# Editing an antibody against a sponge glycosyl transferase family protein

The starting design is an antibody Fv modelled against the glycosyl transferase family 28 C-terminal domain-containing protein of Heteroscleromorpha. All structures here are computed, and the binding outcomes are predictions drawn from them, not measurements.

Target sequence: MSKKSVLVVVGTTKFEDLIKAVSEKRFQKLLFSKGYTHLNIQIGHGEYTPANSESGSGREEGLIVDWFRFKPTLASDMTEASLIISHGGSGTIFESLSLRKALIVVINETLMNNHQTELASRLAKDGHLVYTFSKSLYETIETLDPGTLKPYEQGQPSLFADHLDKLMGFNGDKTD

Starting design: VH: EVQLVESGGGLVQPKGSLKLSCAASGFTFSSSLMNWVRQAPGKGLEWVARIVNELNGLVTYYADSVKDRFTISRDDSQSMLYLQMNNLKTEDTAMYYCVRNPFKYWGQGTSVTVSS VL: DIQMTQSPASLSASVGETVTITCRASGNIKNYLAWFQQKQGKSPQLLVYNANILEDGVPSRFSGSGSGTQYSLKINSLQPEDFGSYYCQHYSTLPITFGGGTKLEIK

The predicted pose of the binder on its target:
Amino acid sequence: MSKKSVLVVVGTTKFEDLIKAVSEKRFQKLLFSKGYTHLNIQIGHGEYTPANSESGSGREEGLIVDWFRFKPTLASDMTEASLIISHGGSGTIFESLSLRKALIVVINETLMNNHQTELASRLAKDGHLVYTFSKSLYETIETLDPGTLKPYEQGQPSLFADHLDKLMGFNGDKTD
Amino acid sequence: EVQLVESGGGLVQPKGSLKLSCAASGFTFSSSLMNWVRQAPGKGLEWVARIVNELNGLVTYYADSVKDRFTISRDDSQSMLYLQMNNLKTEDTAMYYCVRNPFKYWGQGTSVTVSS
Amino acid sequence: DIQMTQSPASLSASVGETVTITCRASGNIKNYLAWFQQKQGKSPQLLVYNANILEDGVPSRFSGSGSGTQYSLKINSLQPEDFGSYYCQHYSTLPITFGGGTKLEIK
Repeated sequence: MSKKSVLVVVGTTKFEDLIKAVSEKRFQKLLFSKGYTHLNIQIGHGEYTPANSESGSGREEGLIVDWFRFKPTLASDMTEASLIISHGGSGTIFESLSLRKALIVVINETLMNNHQTELASRLAKDGHLVYTFSKSLYETIETLDPGTLKPYEQGQPSLFADHLDKLMGFNGDKTD
Repeated sequence: EVQLVESGGGLVQPKGSLKLSCAASGFTFSSSLMNWVRQAPGKGLEWVARIVNELNGLVTYYADSVKDRFTISRDDSQSMLYLQMNNLKTEDTAMYYCVRNPFKYWGQGTSVTVSS
Repeated sequence: DIQMTQSPASLSASVGETVTITCRASGNIKNYLAWFQQKQGKSPQLLVYNANILEDGVPSRFSGSGSGTQYSLKINSLQPEDFGSYYCQHYSTLPITFGGGTKLEIK
């Protein structure tokens, strides 16, 4: 009965495949059928714009859809979210897990960013998030439940320390 | 149309072994979480095991009643789910269902009877 | 582990009556609860998930309610095809557990 929101985060990137995937009526109907009431989409630098404030036609109520490019902070949006769907920027992953949020990371198959693939794979193997691709996002949501994910504890064996070590070797290969 | 078809059940003696299979079709199997659920004759439902997809590390979970005796596995390229059952006991006698998360999609089951 | 206590274990009712089946969880399951119908010789069929969301194709005479540790399935205006067994199931944590079942018989 209460608000149950999904937040889509792409940071400052352009991730058109993800934005198009979450904008499809079929996907939004799936979210509504799973009890979500709101879908908030960050489109970043993307050119594709989703339909705003769509009143979906569930039996009684529809999914409320909104989008934005950037905000000074996403802290309140992330705190409010029941589910975060992210492009996999390391800052977004870290904050989502620190807030103990259900997290799906969508990896853009066309990117040559092995660091994000490695981070997402390690965290997923330990049960802290689920990663997938835009073309598989529907089925990933359809199958997801809370018993699949383990809380991430700060101070766990240095998954983020290993990632931070790679970042500290700065060559400008990181986006977030 | 989603289909789950179990096979490999039968009559087996205590301490024996049996491998169940489930052929899946009509959905992207490699993106799904898969389970085995069983039902002893005239009894209720008992969750047995779950396996996460290959992309997310093939993580497995087991009910205490079958831990260390049963092994769930999958082949995402063939859309197959398996349950290797070892050291079988009479209390393992049940109909075994292949179940996709969410628990909307059930196979018709394959019967396992453990009897001397 | 969270255990589900389902009641009643059996129930007889006439066509057209309204019945309620209840489940109590041994801990808060945060509305991660499903209801299933199983007819003899068949696999279970999902009726309700997330405590109160009706699965597509399920008649509107079925409804789920509850929160925390207390949940109910209500069947209005019973039809002959509603007889069978009913199970609740939580999926808030592992292991997933089911209630003991309710056998519904139509007079």

Numbering runs sequentially along each chain, without an antibody scheme. The heavy chain sits over the target helix bearing Glu139, Glu142 and Thr143, the adjoining Asp145, and the strand around Tyr131. The light chain also reaches target Asp145, along with Pro146, Ser33 and Lys34. Each trial edits the running best, initially this design.

## Trial 1: Heavy-chain Ser31→Gln and Asn101→Leu

Ser31 grazes the target helix, while Asn101 packs against target Thr143 and hydrogen-bonds to its backbone and to Asp145. This variant is predicted to be a far weaker binder than the running best. It finds no reliable pose. Leucine cannot make asparagine's side-chain hydrogen bonds, a plausible cause, though either edit could be responsible.

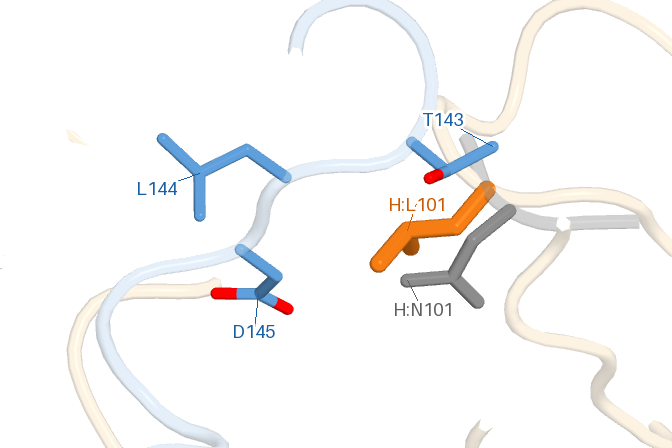
Heavy-chain Asn101→Leu, with the old side chain gray, the new one orange, and target Thr143, Leu144 and Asp145 blue. The close-ups each come from a single predicted structure, whose polar contacts are dashed; the discussion ignores those that don't recur across predictions.

## Trial 2: Heavy-chain Arg50→Ser

Arg50 forms a salt bridge with target Asp145 and a hydrogen bond with Thr148. Should serine be adopted, the target is expected to be held far more weakly. No convincing complex emerges. Serine removes bulk as well as charge, perhaps leaving nearby loops unsupported.

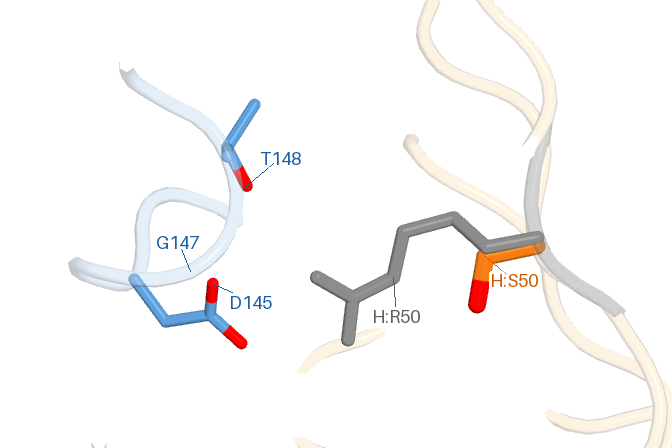
Heavy-chain Arg50→Ser, laid onto the earlier pose beside target Asp145, Gly147 and Thr148.

## Trial 3: Heavy-chain Leu33→Asn and Arg50→His

Leu33 rests on target Thr148 and hydrogen-bonds through its backbone to Thr143; Arg50 pairs with target Asp145. Predicted affinity stays about the same, and the edits are set aside. Asn33 keeps the backbone bond, but His50 makes no lasting contact. The salt bridge thus appears dispensable in this pairing, possibly because histidine fills space that serine cannot.

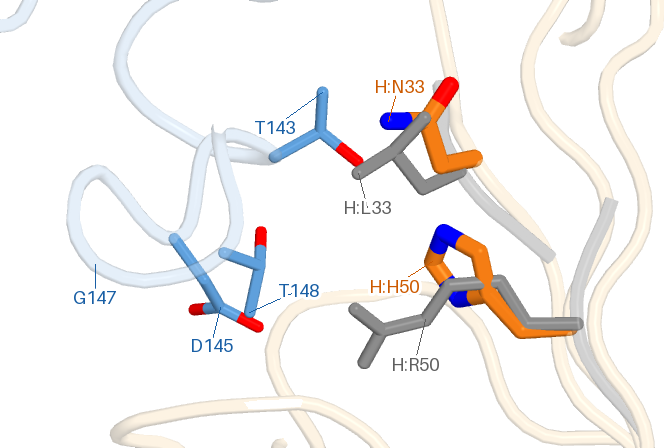
Heavy-chain Leu33→Asn and Arg50→His near target Thr143, Asp145 and Thr148.

## Trial 4: Heavy-chain Val59→Gln

Val59 only brushes target Lys125. The glutamine variant is modelled as a stronger binder and becomes the running best. Gln59 hydrogen-bonds to the backbone of target Lys125 and lies against Lys125 and Asp126. Its longer reach and polar tip probably outweigh some packing lost elsewhere.

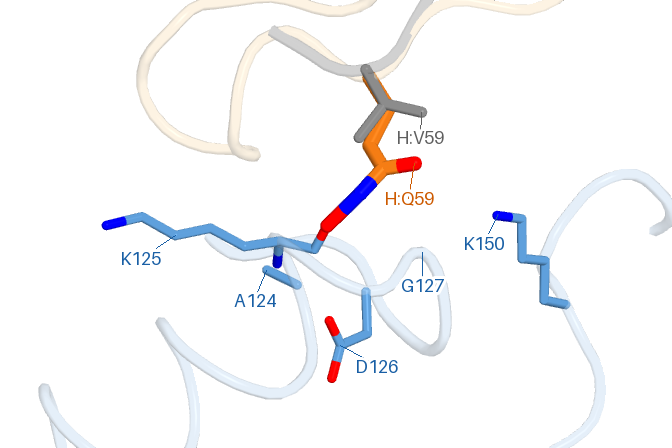
Heavy-chain Val59→Gln near target Lys125, Asp126 and Lys150.

## Trial 5: Heavy-chain Ser31→Ala and Leu33→Ile

Ser31 skims target Ser136, Glu139 and Thr143, while Leu33 now both packs against and hydrogen-bonds to Thr143. With these edits, the target is predicted to be held more tightly, so both carry forward. Local contacts change little and do not explain the gain. Farther away, light-chain Tyr32 trades packing on target Pro146 for a hydrogen bond to Lys4, and light-chain Asn50 gains one to the target's Ser33 backbone, suggesting a subtle resettling.

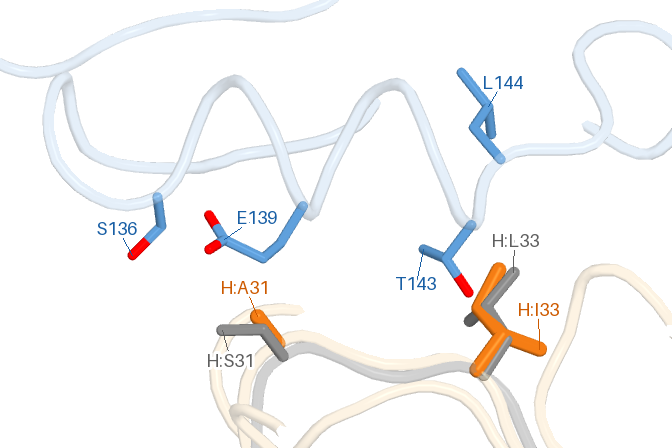
Heavy-chain Ser31→Ala and Leu33→Ile near target Ser136, Glu139 and Thr143.

## Trial 6: Light-chain Leu94→Tyr

Leu94 leans on target Thr148. Predicted affinity for the tyrosine variant drops sharply. The antibody can no longer be placed with confidence, perhaps because the large, rigid ring does not fit leucine's space.

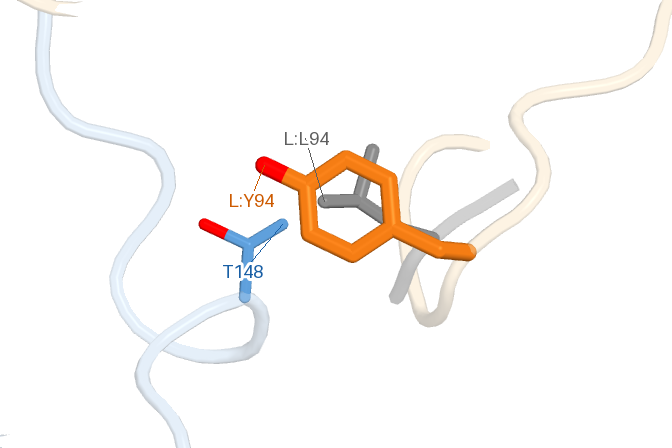
Light-chain Leu94→Tyr, laid onto the earlier pose beside target Thr148.

## Trial 7: Heavy-chain Leu55→Val and light-chain Tyr91→Pro

Leu55 nestles against target Tyr131 and Phe133, and Tyr91 against target Asp145. This variant is computed to be a much weaker binder than the running best. The shorter Val55 loses target Phe133, and Pro91 hardly reaches Asp145, although contacts appear with target Glu139 and Glu142. Lost aromatic packing, proline's constraint on the loop, or both may be responsible.

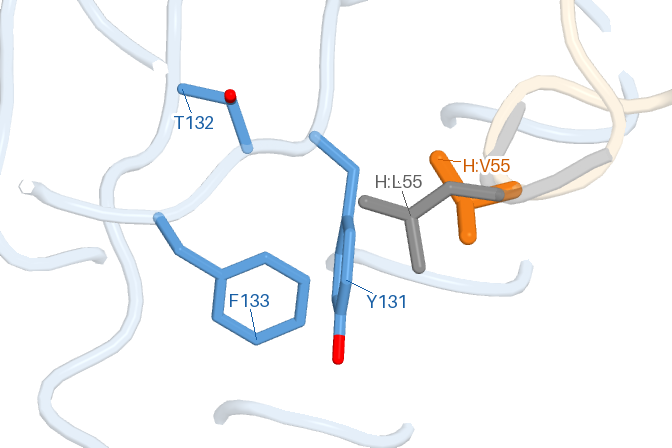
Heavy-chain Leu55→Val near target Tyr131, Thr132 and Phe133.

## Trial 8: Light-chain Tyr91→Ser

Here Tyr91, packed against target Asp145, changes alone. Should serine be adopted, the target is expected to be held about equally tightly, so the running best stands. Ser91 only grazes target Asp145 and Thr148, while light-chain Tyr49 regains packing on target Ser33. The ring at 91 seems optional, so its loss alone is unlikely to explain trial 7.

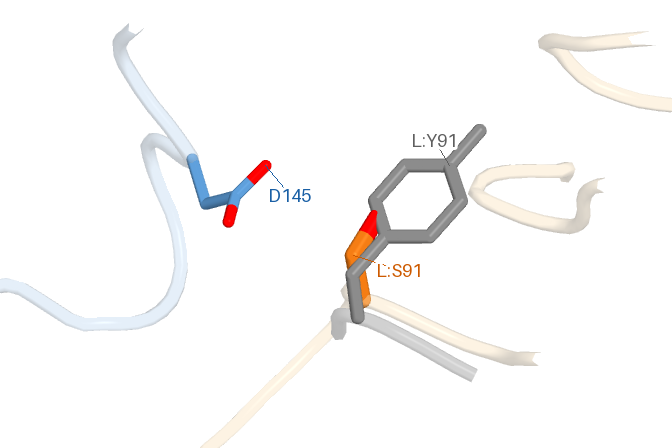
Light-chain Tyr91→Ser beside target Asp145.

## Trial 9: Heavy-chain Asn101→His

Asn101 hydrogen-bonds with target Thr143 and Asp145. Predicted affinity for the histidine variant falls steeply, and no dependable pose remains. Histidine can also form hydrogen bonds, so this site probably depends on the size and geometry of asparagine's amide as well as its polarity.

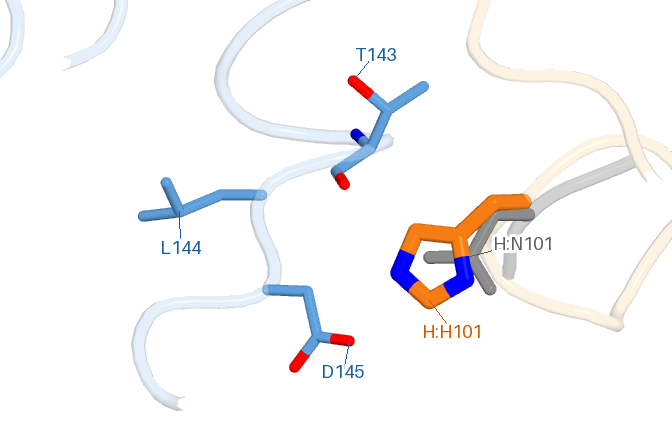
Heavy-chain Asn101→His near target Thr143, Leu144 and Asp145.

## Trial 10: Heavy-chain Asn101→Asp and light-chain Asn50→Thr

Asn101 bonds with target Thr143 and Asp145, and Asn50 with the backbone of target Ser33 and Lys34. The variant is predicted to be a far weaker binder than the running best. Its placement is uncertain. Aspartate keeps asparagine's shape but loses the hydrogen-bond donor and may repel target Asp145, though threonine could also contribute.

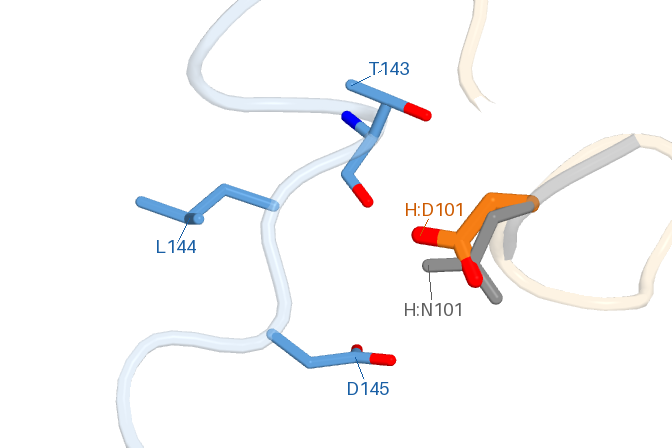
Heavy-chain Asn101→Asp, laid onto the earlier pose beside target Thr143, Leu144 and Asp145.

## Trial 11: Light-chain Tyr32→Phe and Asn50→Gln

Tyr32 hydrogen-bonds to target Lys4, and Asn50 to the backbone of target Ser33 and Lys34. With these edits, the modelled hold on the target is about equally tight, and neither is kept. Phe32 merely brushes target Lys4 and Pro146, Gln50 rests on target Lys34, and light-chain Tyr49 picks up packing on target Ser33. The lost hydrogen bonds may be worth little, or the new packing may compensate.

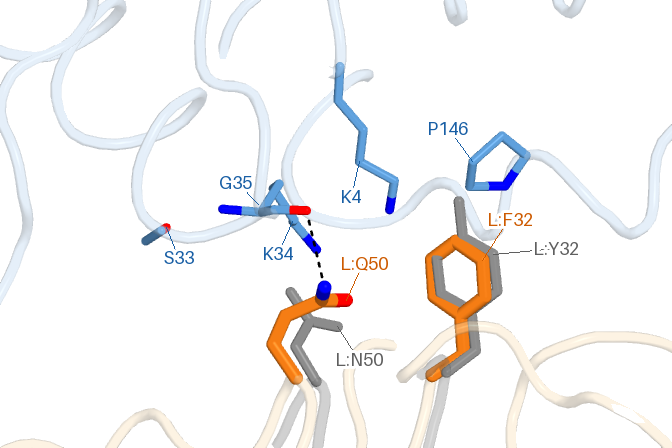
Light-chain Tyr32→Phe and Asn50→Gln near target Lys4, Ser33, Lys34 and Pro146.

## Trial 12: Heavy-chain Ala31→Leu and light-chain Ile53→Asn

Ala31 makes glancing contact with target Glu139 and Thr143, as Ile53 does with target Ser33. Predicted affinity goes up, and both edits join the running best. Leu31 packs against target Ser136 and Glu139, while Asn53 stays marginal. Fuller coverage of the helix is a plausible reason, but neither edit is tested alone.

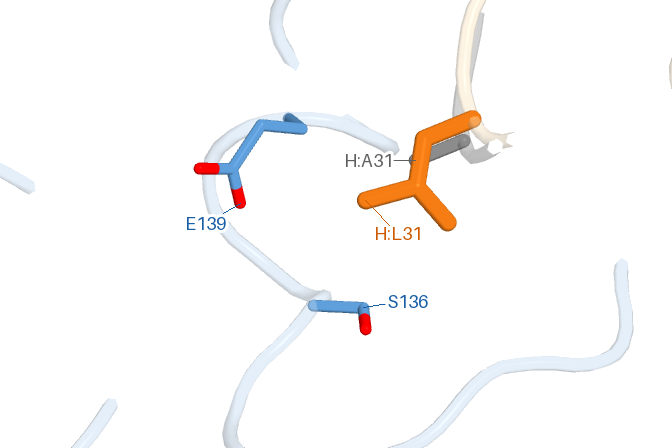
Heavy-chain Ala31→Leu near target Ser136 and Glu139.

## Trial 13: Heavy-chain Leu31→Ala and Ile33→Ser

Leu31 covers target Ser136 and Glu139, and Ile33 presses on target Thr143. This variant is modelled as a much weaker binder than the running best. That packing fades, though Ser33 keeps the backbone bond. The pose shifts, separating heavy-chain Tyr61 from target Lys150 and breaking the bond from heavy-chain Asn101 to target Asp145. Together, the larger side chains probably brace the antibody against the helix.

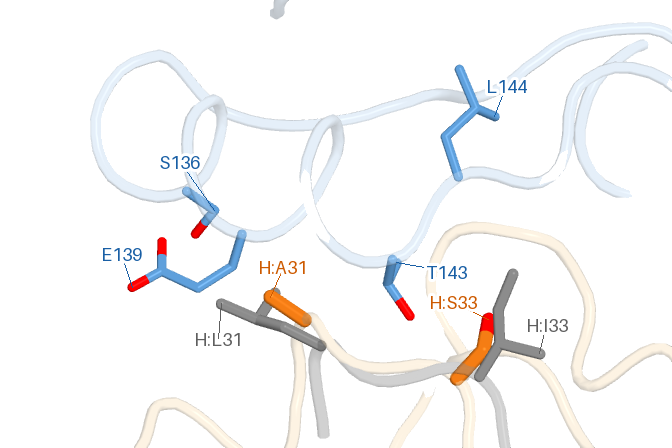
Heavy-chain Leu31→Ala and Ile33→Ser near target Ser136, Glu139 and Thr143.

## Trial 14: Heavy-chain Leu55→Asp and light-chain Leu94→Ile

Leu55 lies on target Tyr131 and Phe133, and Leu94 on target Thr148. Should these edits be adopted, the target is predicted to be held far more weakly. No trustworthy pose is found. Burying a charge against aromatic rings is probably costly, although isoleucine's different branching may also matter.

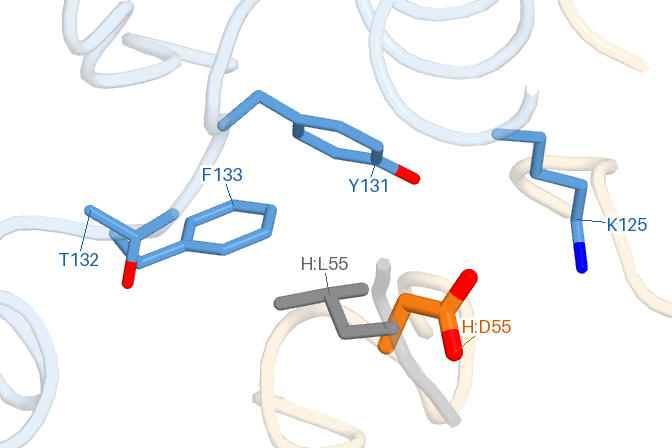
Heavy-chain Leu55→Asp near target Lys125, Tyr131 and Phe133.

## Trial 15: Heavy-chain Leu31→Ile and light-chain Tyr91→His

Leu31 contacts target Ser136 and Glu139, and Tyr91 contacts target Asp145. Predicted affinity is essentially unchanged, so the running best stays. Ile31 preserves the helix packing, and His91 adds a hydrogen bond to target Asp145. Light-chain Asn50 loses its bonds to the target backbone, possibly offsetting that addition.

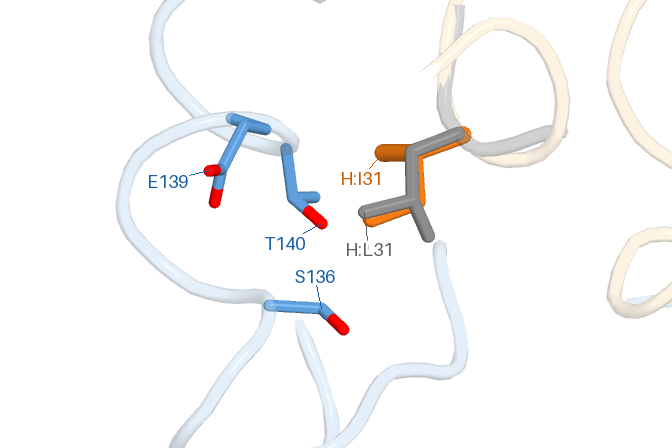
Heavy-chain Leu31→Ile near target Ser136, Glu139 and Thr140.

## What this target wants from a binder

The overall best design comes from trial 12 and is predicted to bind far better than the start, with a confidently modelled interface. It carries heavy-chain Ser31→Leu, Leu33→Ile and Val59→Gln, plus light-chain Ile53→Asn.

Final design: VH: EVQLVESGGGLVQPKGSLKLSCAASGFTFSLSIMNWVRQAPGKGLEWVARIVNELNGLQTYYADSVKDRFTISRDDSQSMLYLQMNNLKTEDTAMYYCVRNPFKYWGQGTSVTVSS VL: DIQMTQSPASLSASVGETVTITCRASGNIKNYLAWFQQKQGKSPQLLVYNANNLEDGVPSRFSGSGSGTQYSLKINSLQPEDFGSYYCQHYSTLPITFGGGTKLEIK

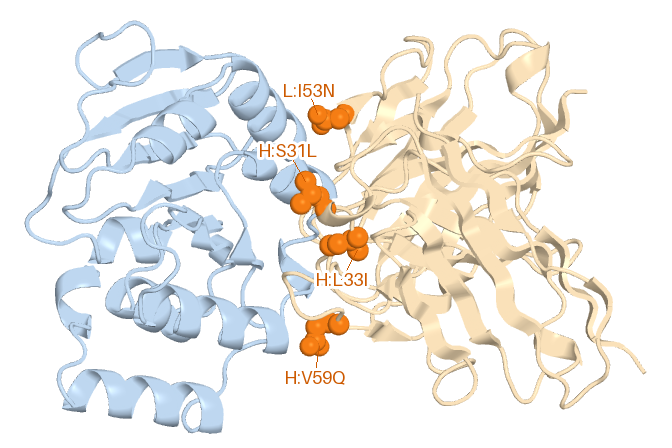
The final complex, with the target pale blue, the binder pale orange, and side chains that differ from the start as orange spheres.

On the heavy chain, the predictions favor asparagine at 101, bonding with target Thr143 and Asp145, and glutamine at 59, reaching target Lys125 and Lys150. Paired edits suggest sizeable aliphatic residues at 31 and 33 against the helix, and leucine at 55 against target Tyr131 and Phe133. Heavy-chain Arg50 and Arg100 form salt bridges to target Asp145 and Glu142, respectively, though His50 is tolerated alongside Asn33 and position 100 is untested.

On the light chain, they favor leucine at 94 against target Thr148, while positions 32, 50 and 91 accept some variation.

The clearest substitutions to avoid, by these predictions, are heavy-chain Ser50 and His101 and light-chain Tyr94. Heavy-chain Leu101, Asp101, Val55, Asp55 and Ser33 and light-chain Pro91 are also suspect, but the evidence against them comes only from paired edits.